Student: What is the target, and where does the binder sit?

Tutor: It is RutF, an NADH-FMN oxidoreductase of the flavin reductase family, from Actinomycetota. A 79-residue minibinder covers a site of exposed strand backbone and hydrophobic side chains, bordered by polar loops and arginines. All structures and binding outcomes here come from computation, not measurement.

Student: The target sequence is: MIRMQQVLTTQQLRQAFGAFPSGVAAICARIDREPVGMAASSFTSVSIEPPLVSVCIQKTSSTWPVLRESKRLGLSVMSQWQDVACRQLASKDGNRFAEIEWDAGPHDSIFVRGSSAWMEVSLYDEVEAGDHLIALLEVHGLDISPHTPPLIFHASKFRKIALTLDEERHTDAEQW

The starting binder, our first reference, is: RRMSPEQRERLLAAARASLEETEARPGPVQGTSADELVAELERRLDEDPEDPEGAAAAFFLDFGQFDTDVSFMLARVFN

Computed backbone of the complex, before any changes:
């Protein structure tokens, strides 16, 4: 039986918002020769023509003011095989198997390797929305790894999708 | 894998430093202090003692704080 709450607490709102499953996007660029990035669970496709996506960003973010000044940003749709974050972005050692590695694109965009999809984007507009900004980002290029399963965020936990038997067989065979 | 008491102390101290730098401007719904946020992190770590790194990462993502500095801090605490 549905029982509506009329007094909304921050905790109730976060719980309700978390009932909607999402992916995780990393938004990264090289700033002053250093990789800088942030992760968000609020990625949404917005428009085909022009090609737009959006991410919601807290107004108190200390990272977005730096990222928004880059001509291009790299957006990576994180996979279930990754940590949420770009853990050691500039590591040259490369000897850790699970280490997150990145590639630089044109105009200092940064893309996380091993992701499910990548988009080179630029800031199109920002819309004020209460305690957040909606950052609208125009897509200039993309690539997709269609057999790489995504990372899921739900109920404040990282989760995995279930694969079909065929998808599991295809993934295992490629590791030979 | 459970955290050592030392790892836990390092994580909580680093998290507090990061959260205090975010500024104490209250939001439109209600304010949440760094003290309250650290307490929530502690609660989540206690709820999931077998995956403390995952719990910490989820906490920072939930509260809109996950960036490369946080990612690096987590790597240093848990590696």
């Amino acid at each position: 039986m549905i029982r509506m709450q009329q007094v909304l607490t921050t905790q109730q709102l976060r719980q309700a918002f978390g009932a909607f499953p999402s992916g995780v996007a990393a938004i990264c660029a090289r700033i002053d020769r250093e990789p800088v990035g942030m992760a968000a669970s609020s990625f949404t496709s917005v428009s085909i023509e022009p090609p737009l996506v959006s991410v919601c960003i807290q107004k108190t973010s200390s990272t977005w003011p730096v990222l928004r000044e880059s001509k291009r940003l790299g957006l990576s749709v994180m996979s279930q095989w990754q940590d949420v974050a770009c853990r050691q972005l500039a590591s040259k050692d490369g000897n850790r198997f699970a280490e997150i590695e990145w590639d630089a694109g044109p105009h200092d965009s940064i893309f996380v390797r091993g992701s499910s999809a990548w988009m080179e984007v630029s800031l199109y507009d920002e819309v004020e929305a209460g305690d957040h900004l909606i950052a609208l980002l125009e897509v200039h290029g993309l690539d997709i790894s269609p057999h790489t399963p995504p990372l899921i965020f739900h109920a404040s936990k990282f989760r995995k999708i279930a694969l079909t038997l065929d998808e599991e067989r295809h993934t295992d065979a490629e590791q030979w | 894998r459970r955290m050592s008491p030392e790892q836990r102390e390092r994580l909580l101290a680093a998290a507090r430093a990061s959260l205090e730098e975010t500024e104490a401007r209250p939001g439109p719904v209600q304010g949440t202090s760094a003290d309250e946020l650290v307490a929530e992190l502690e609660r989540r770590l206690d709820e999931d003692p077998e995956d403390p790194e995952g719990a910490a990462a989820a906490f920072f993502l939930d509260f809109g704080q996950f960036d490369t500095d946080v990612s690096f801090m987590l790597a240093r605490v848990f590696n």

How does a mutant with T32L and F63Y compare?

Tutor: Binder T32 has no steady partner, while F63 rests against target R14 and makes a backbone hydrogen bond with Q58. Computed binding goes down sharply, and the binder cannot be placed reliably. The old contacts don't explain why.

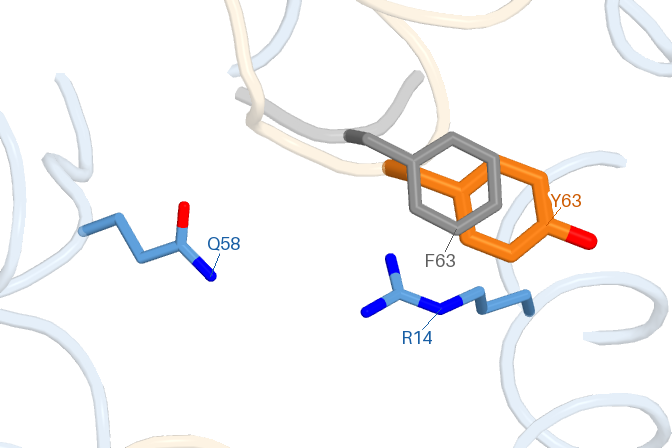
F63Y beside target R14 and Q58, with the old side chain gray, the new one orange and target residues blue. In every panel, a dashed line is a polar contact in that particular model; the description keeps to bonds found in a majority of the models.

Student: What about P28R, L61I and S71Q?

Tutor: P28 touches target D131, and S71 hydrogen-bonds to target C86's backbone. L61 nestles among target V24, A39, A40, S41, F153 and F158. The mutant ranks far lower, with no dependable pose. Isoleucine branches closer to the backbone and may fit that pocket poorly, though either other change could contribute.

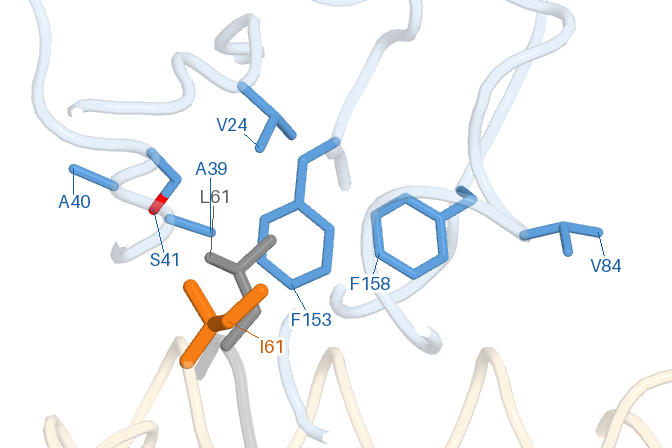
L61I among target V24, A39, F153 and F158.

Student: And L61Y, F63H and F72Y?

Tutor: L61 fills that pocket, F63 meets target R14 and Q58, and F72 has no lasting contact. The modelled interface deteriorates badly, leaving no trustworthy contacts. Tyrosine may be too large for the pocket.

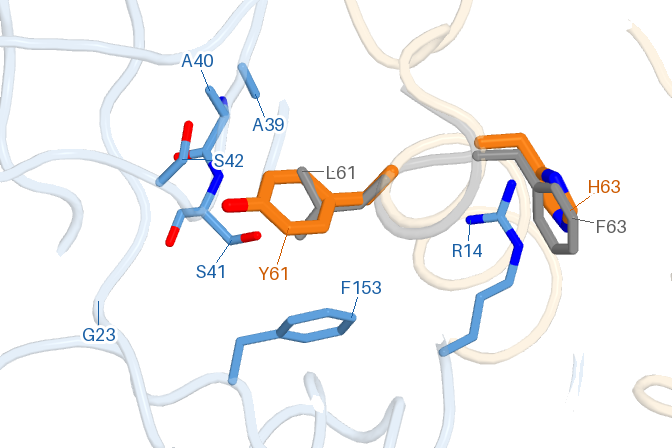
L61Y and F63H overlaid on the reference pose, near target R14, A39 and F153.

Student: What happens with A58L and F66Y?

Tutor: Binder A58 lies against target F153 and F158. F66 pairs its backbone with target A39 and touches A39 and A85. Computed binding goes down steeply, and placement is uncertain. Leucine might crowd the target's rings, or tyrosine's hydroxyl might lack a partner.

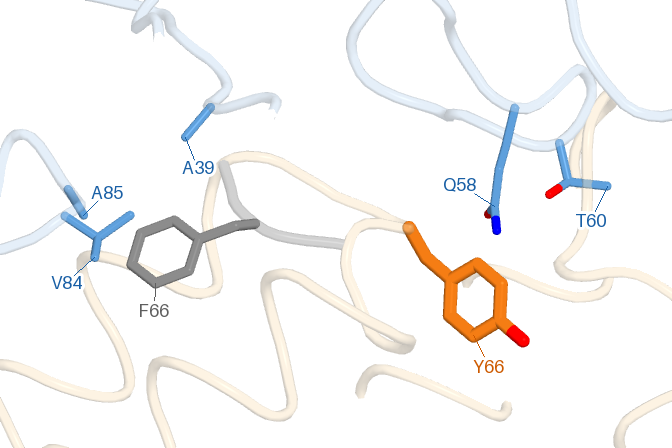
F66Y overlaid on the reference pose, near target A39 and A85.

Student: How about D62M with T68D?

Tutor: D62 touches target F153 and hydrogen-bonds to S156, with a backbone bond to R14. T68 lies along target V36 and G37, pairing backbones with the glycine. This mutant ranks much lower and has no settled pose. Methionine probably forfeits the serine bond, while aspartate may bring an unpaired charge against the strand.

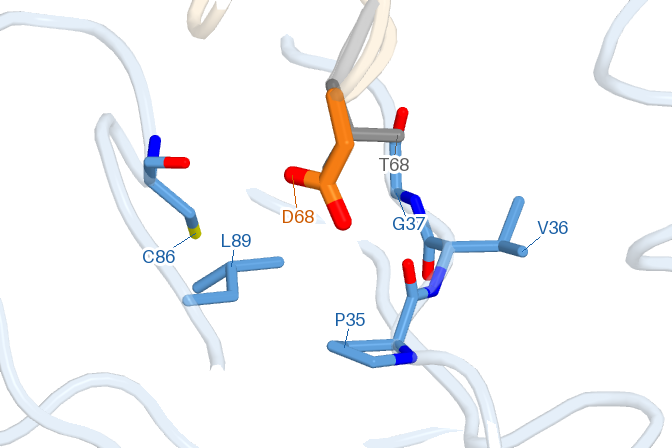
T68D overlaid on the reference pose, near target V36 and G37.

Student: And E53Y, L61Q and F66Y together?

Tutor: E53 forms a salt bridge with target R87, L61 occupies the pocket, and F66 pairs with target A39. The modelled interface deteriorates severely, with no clear arrangement. Losing the charge and burying a polar amide are both plausible costs.

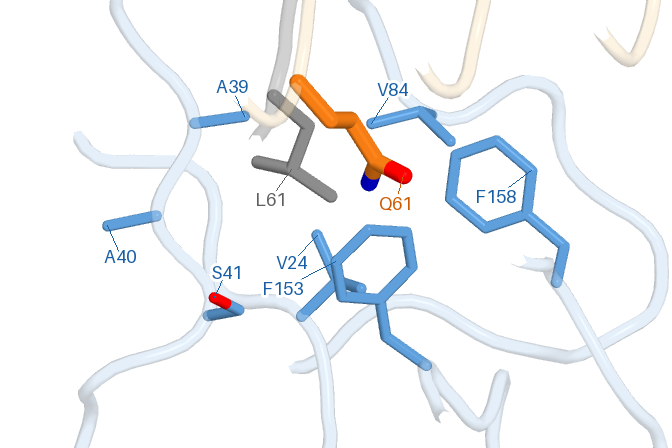
L61Q overlaid on the reference pose, among target V24, F153 and F158.

Student: What do E53W and D67I do?

Tutor: E53 bridges to target R87, while D67 touches target M38 and hydrogen-bonds to T63. Computed binding goes down a long way, and the pose is unresolved. Neither new side chain can reproduce the old polar interaction, which may explain it.

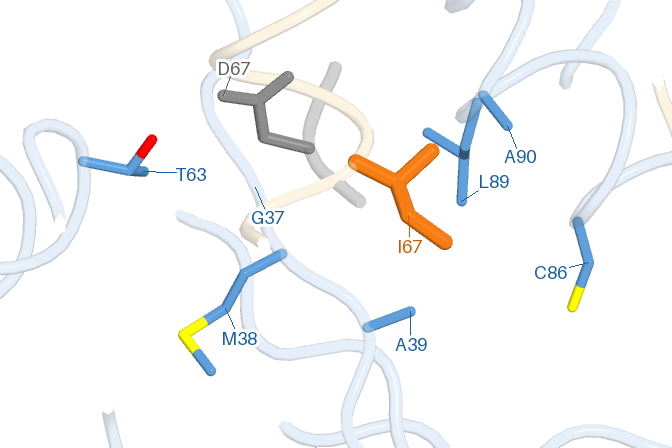
D67I near target M38 and T63.

Student: What of V29F, G54L and A57V?

Tutor: V29 has no regular partner, G54 grazes target F158, and A57 sits against that ring. The mutant ranks far lower, without a reliable placement. Extra bulk may hold the binder's third helix away from the ring.

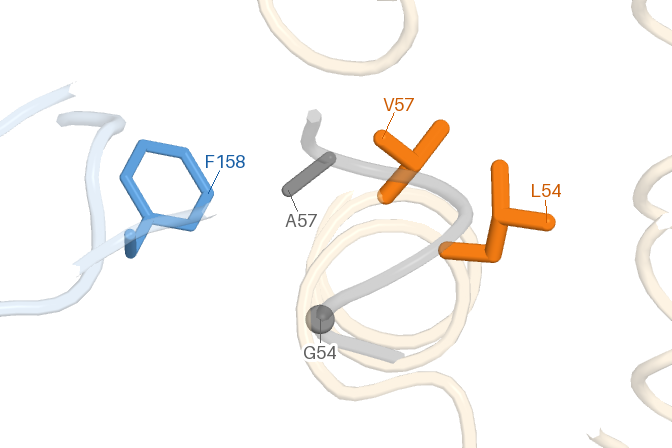
A57V and G54L overlaid on the reference pose, beside target F158.

Student: And P28V, D62Y and T68N?

Tutor: P28 contacts target D131, D62 bonds to target S156, and T68 pairs with target G37. The modelled interface deteriorates greatly, so new contacts are unclear. Tyrosine may be too bulky to replace aspartate, but its effect isn't isolated.

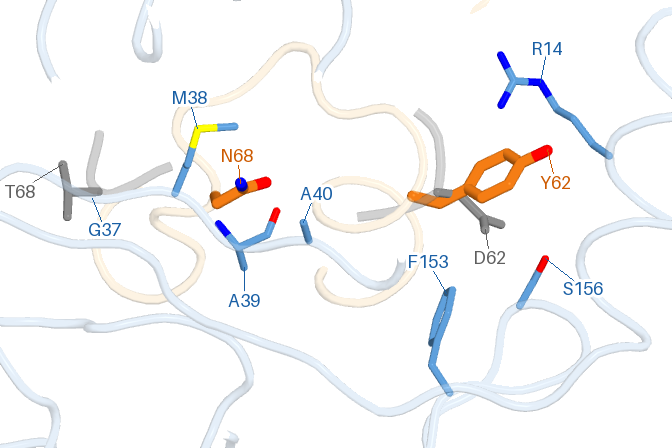
T68N and D62Y overlaid on the reference pose, near target G37, F153 and S156.

Student: How do D67Q, T68H and N79Y fare?

Tutor: D67 bonds to target T63, T68 follows the target strand at G37, and N79 only brushes target R87. Computed binding goes down heavily, with no convincing pose. Larger side chains at binder positions 67 and 68 might obstruct the close approach that backbone pairing needs.

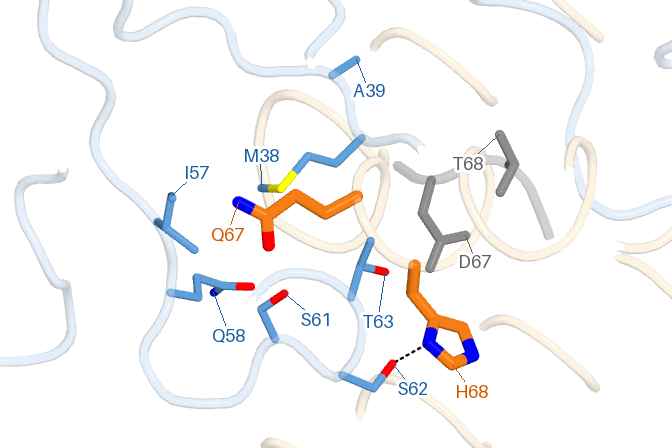
D67Q and T68H near target M38, A39 and T63.

Student: What about P28F, Q30G and D62Q?

Tutor: P28 meets target D131, Q30 skims target T10, and D62 contacts target R14, F153 and S156. The mutant ranks much lower, and its position is uncertain. Glutamine can still hydrogen-bond, so aspartate's length or charge may matter, though the loop changes could also be responsible.

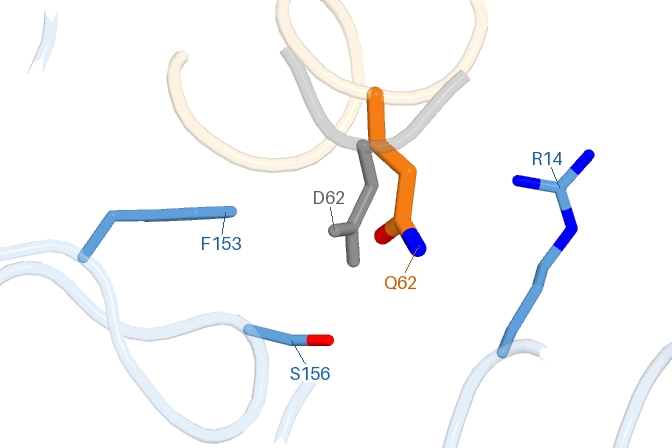
D62Q overlaid on the reference pose, near target R14, F153 and S156.

Student: And E53H with F66N?

Tutor: E53 pairs with target R87, and F66 lies against target A39 and A85. The modelled interface deteriorates sharply, leaving no dependable geometry. The pair probably sacrifices both a salt bridge and hydrophobic contact.

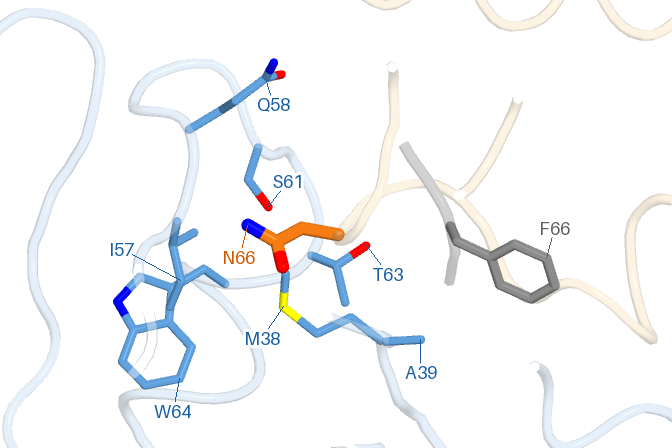
F66N overlaid on the reference pose, near target M38, A39 and Q58.

Student: What follows from F66W, T68I and S71N?

Tutor: The original residues hydrogen-bond to the target backbone at A39, G37 and C86, respectively. Computed binding goes down greatly, and no firm pose emerges. All three replacements are larger and may push those bonding partners apart.

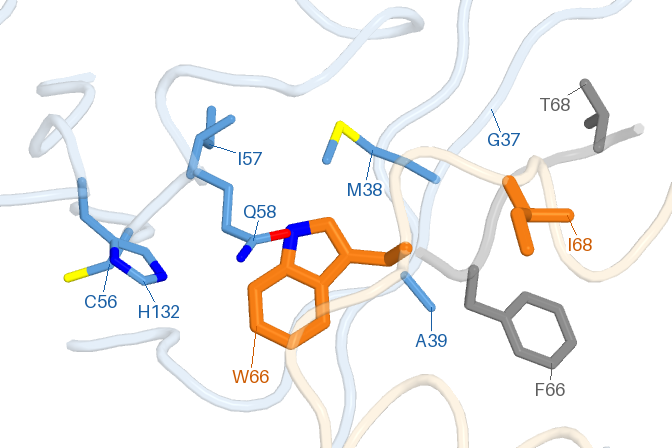
F66W and T68I near target G37, M38 and A39.

Student: How about P26A, F63Y and F72R?

Tutor: Neither P26 nor F72 has a steady contact, and F63 meets target R14 and Q58. This mutant ranks far higher and becomes the reference. A26 now touches target T60, R72 reaches target A90, and Y63 adds a hydrogen bond to target R14. Elsewhere, binder Q30 bonds to target R14 and binder D48 forms a salt bridge with target K157, although D62 loses its backbone bond and F66 leaves target A85. Removing proline may let the first helix settle closer, but no single change can take the credit.

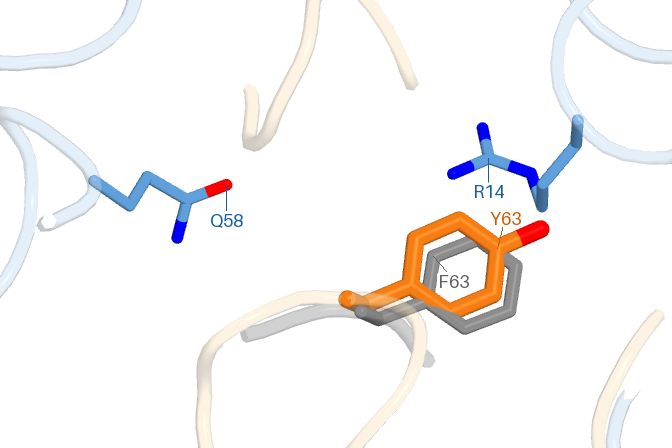
F63Y beside target R14 and Q58.

Student: From that reference, what do L61Q, D62G and Q65I do?

Tutor: L61 sits in the pocket, D62 contacts target F153 and S156, and Q65 lightly touches target Q58 and T60. The modelled interface deteriorates drastically, with no reliable placement. A polar pocket residue and the loss of the neighbouring aspartate are likely causes.

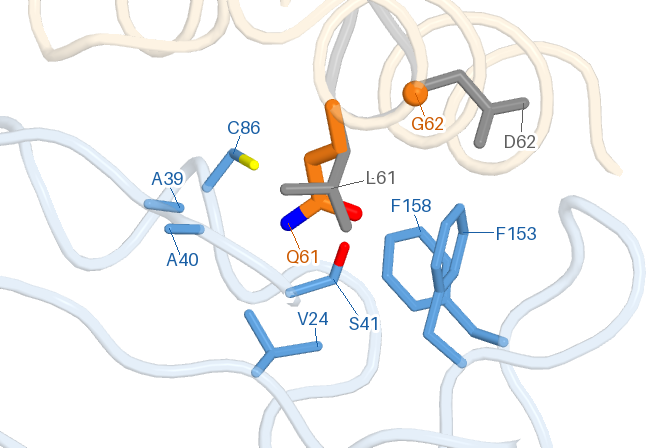
L61Q and D62G overlaid on the reference pose, near target A39, F153 and F158.

Student: And R44F with Y63F?

Tutor: R44 grazes target R14 and S156. Y63 leans on and hydrogen-bonds to target R14, with a backbone bond to Q58. Computed binding stays about level, so the reference stands. F44 touches target S156, F63 keeps all but the hydrogen bond to target R14, and binder D48 loses its salt bridge. That bridge and the hydroxyl seem dispensable, unless F44 compensates.

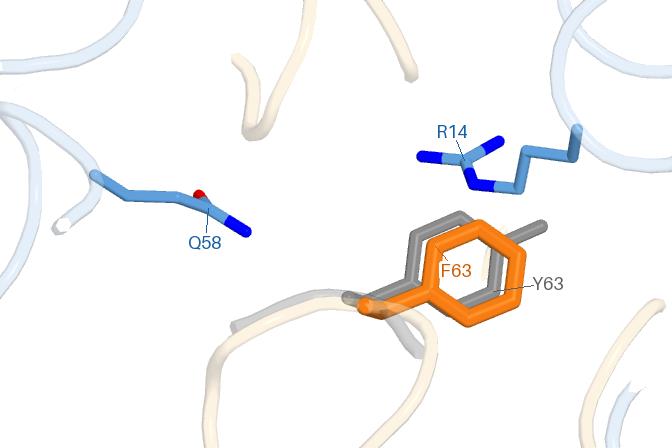
Y63F beside target R14 and Q58.

Student: What about T32L and F66I?

Tutor: T32 barely reaches target T10 and R14. F66 touches target A39 and C86 and pairs backbones with A39. Computed binding goes up, making this the reference. L32 rests on target T10, while I66 keeps the backbone bond without the ring's packing. Binder Q30 gains a backbone bond to target T10, and D62 a salt bridge with target R14, though a few other contacts fade. Leucine may help seat its loop, but the two changes aren't separated.

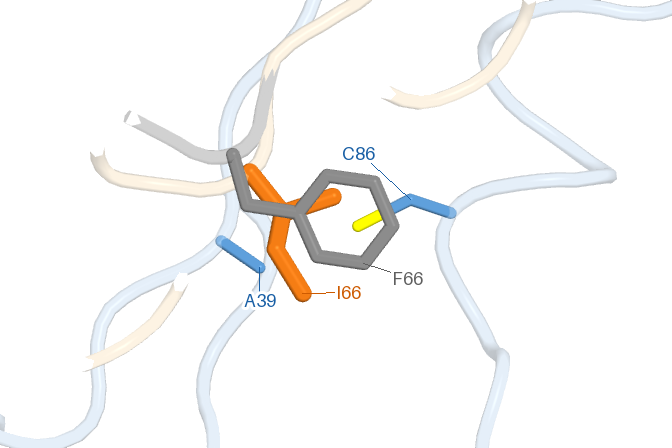
F66I beside target A39 and C86.

Student: Which design ranks highest overall?

Tutor: That one, which carries P26A, T32L, F63Y, F66I and F72R. It ranks far higher than the start, with a confidently predicted interface. Its sequence is: RRMSPEQRERLLAAARASLEETEARAGPVQGLSADELVAELERRLDEDPEDPEGAAAAFFLDYGQIDTDVSRMLARVFN

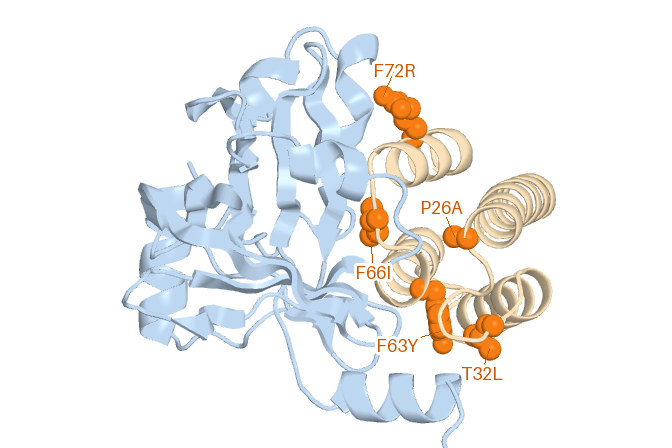
The whole final complex, with the target pale blue, the binder pale orange and side chains that differ from the start as orange spheres.

Student: So what does this target want from a binder?

Tutor: The predictions favor leucine at binder position 61, in the pocket by target F153 and F158, with small alanines at binder 57 and 58. Around that core they favor acidic side chains: E53 for target R87, D62 for target R14 and S156, and D67 for target T63. Binder positions 66 and 68 pair with the target backbone at A39 and G37. Isoleucine or phenylalanine suits the first and threonine the second, with a compact serine at binder 71. At the edges, the highest-ranked design sets A26, L32, Y63 and R72 against target T60, T10, R14 and A90, respectively.

The predictions disfavor polar or bulky pocket residues, crowding near the paired backbones, and removing those acids. These are inferences from grouped changes, and context matters: T32L and F63Y together rank far lower on the starting binder, yet both belong to the design with the best computed binding.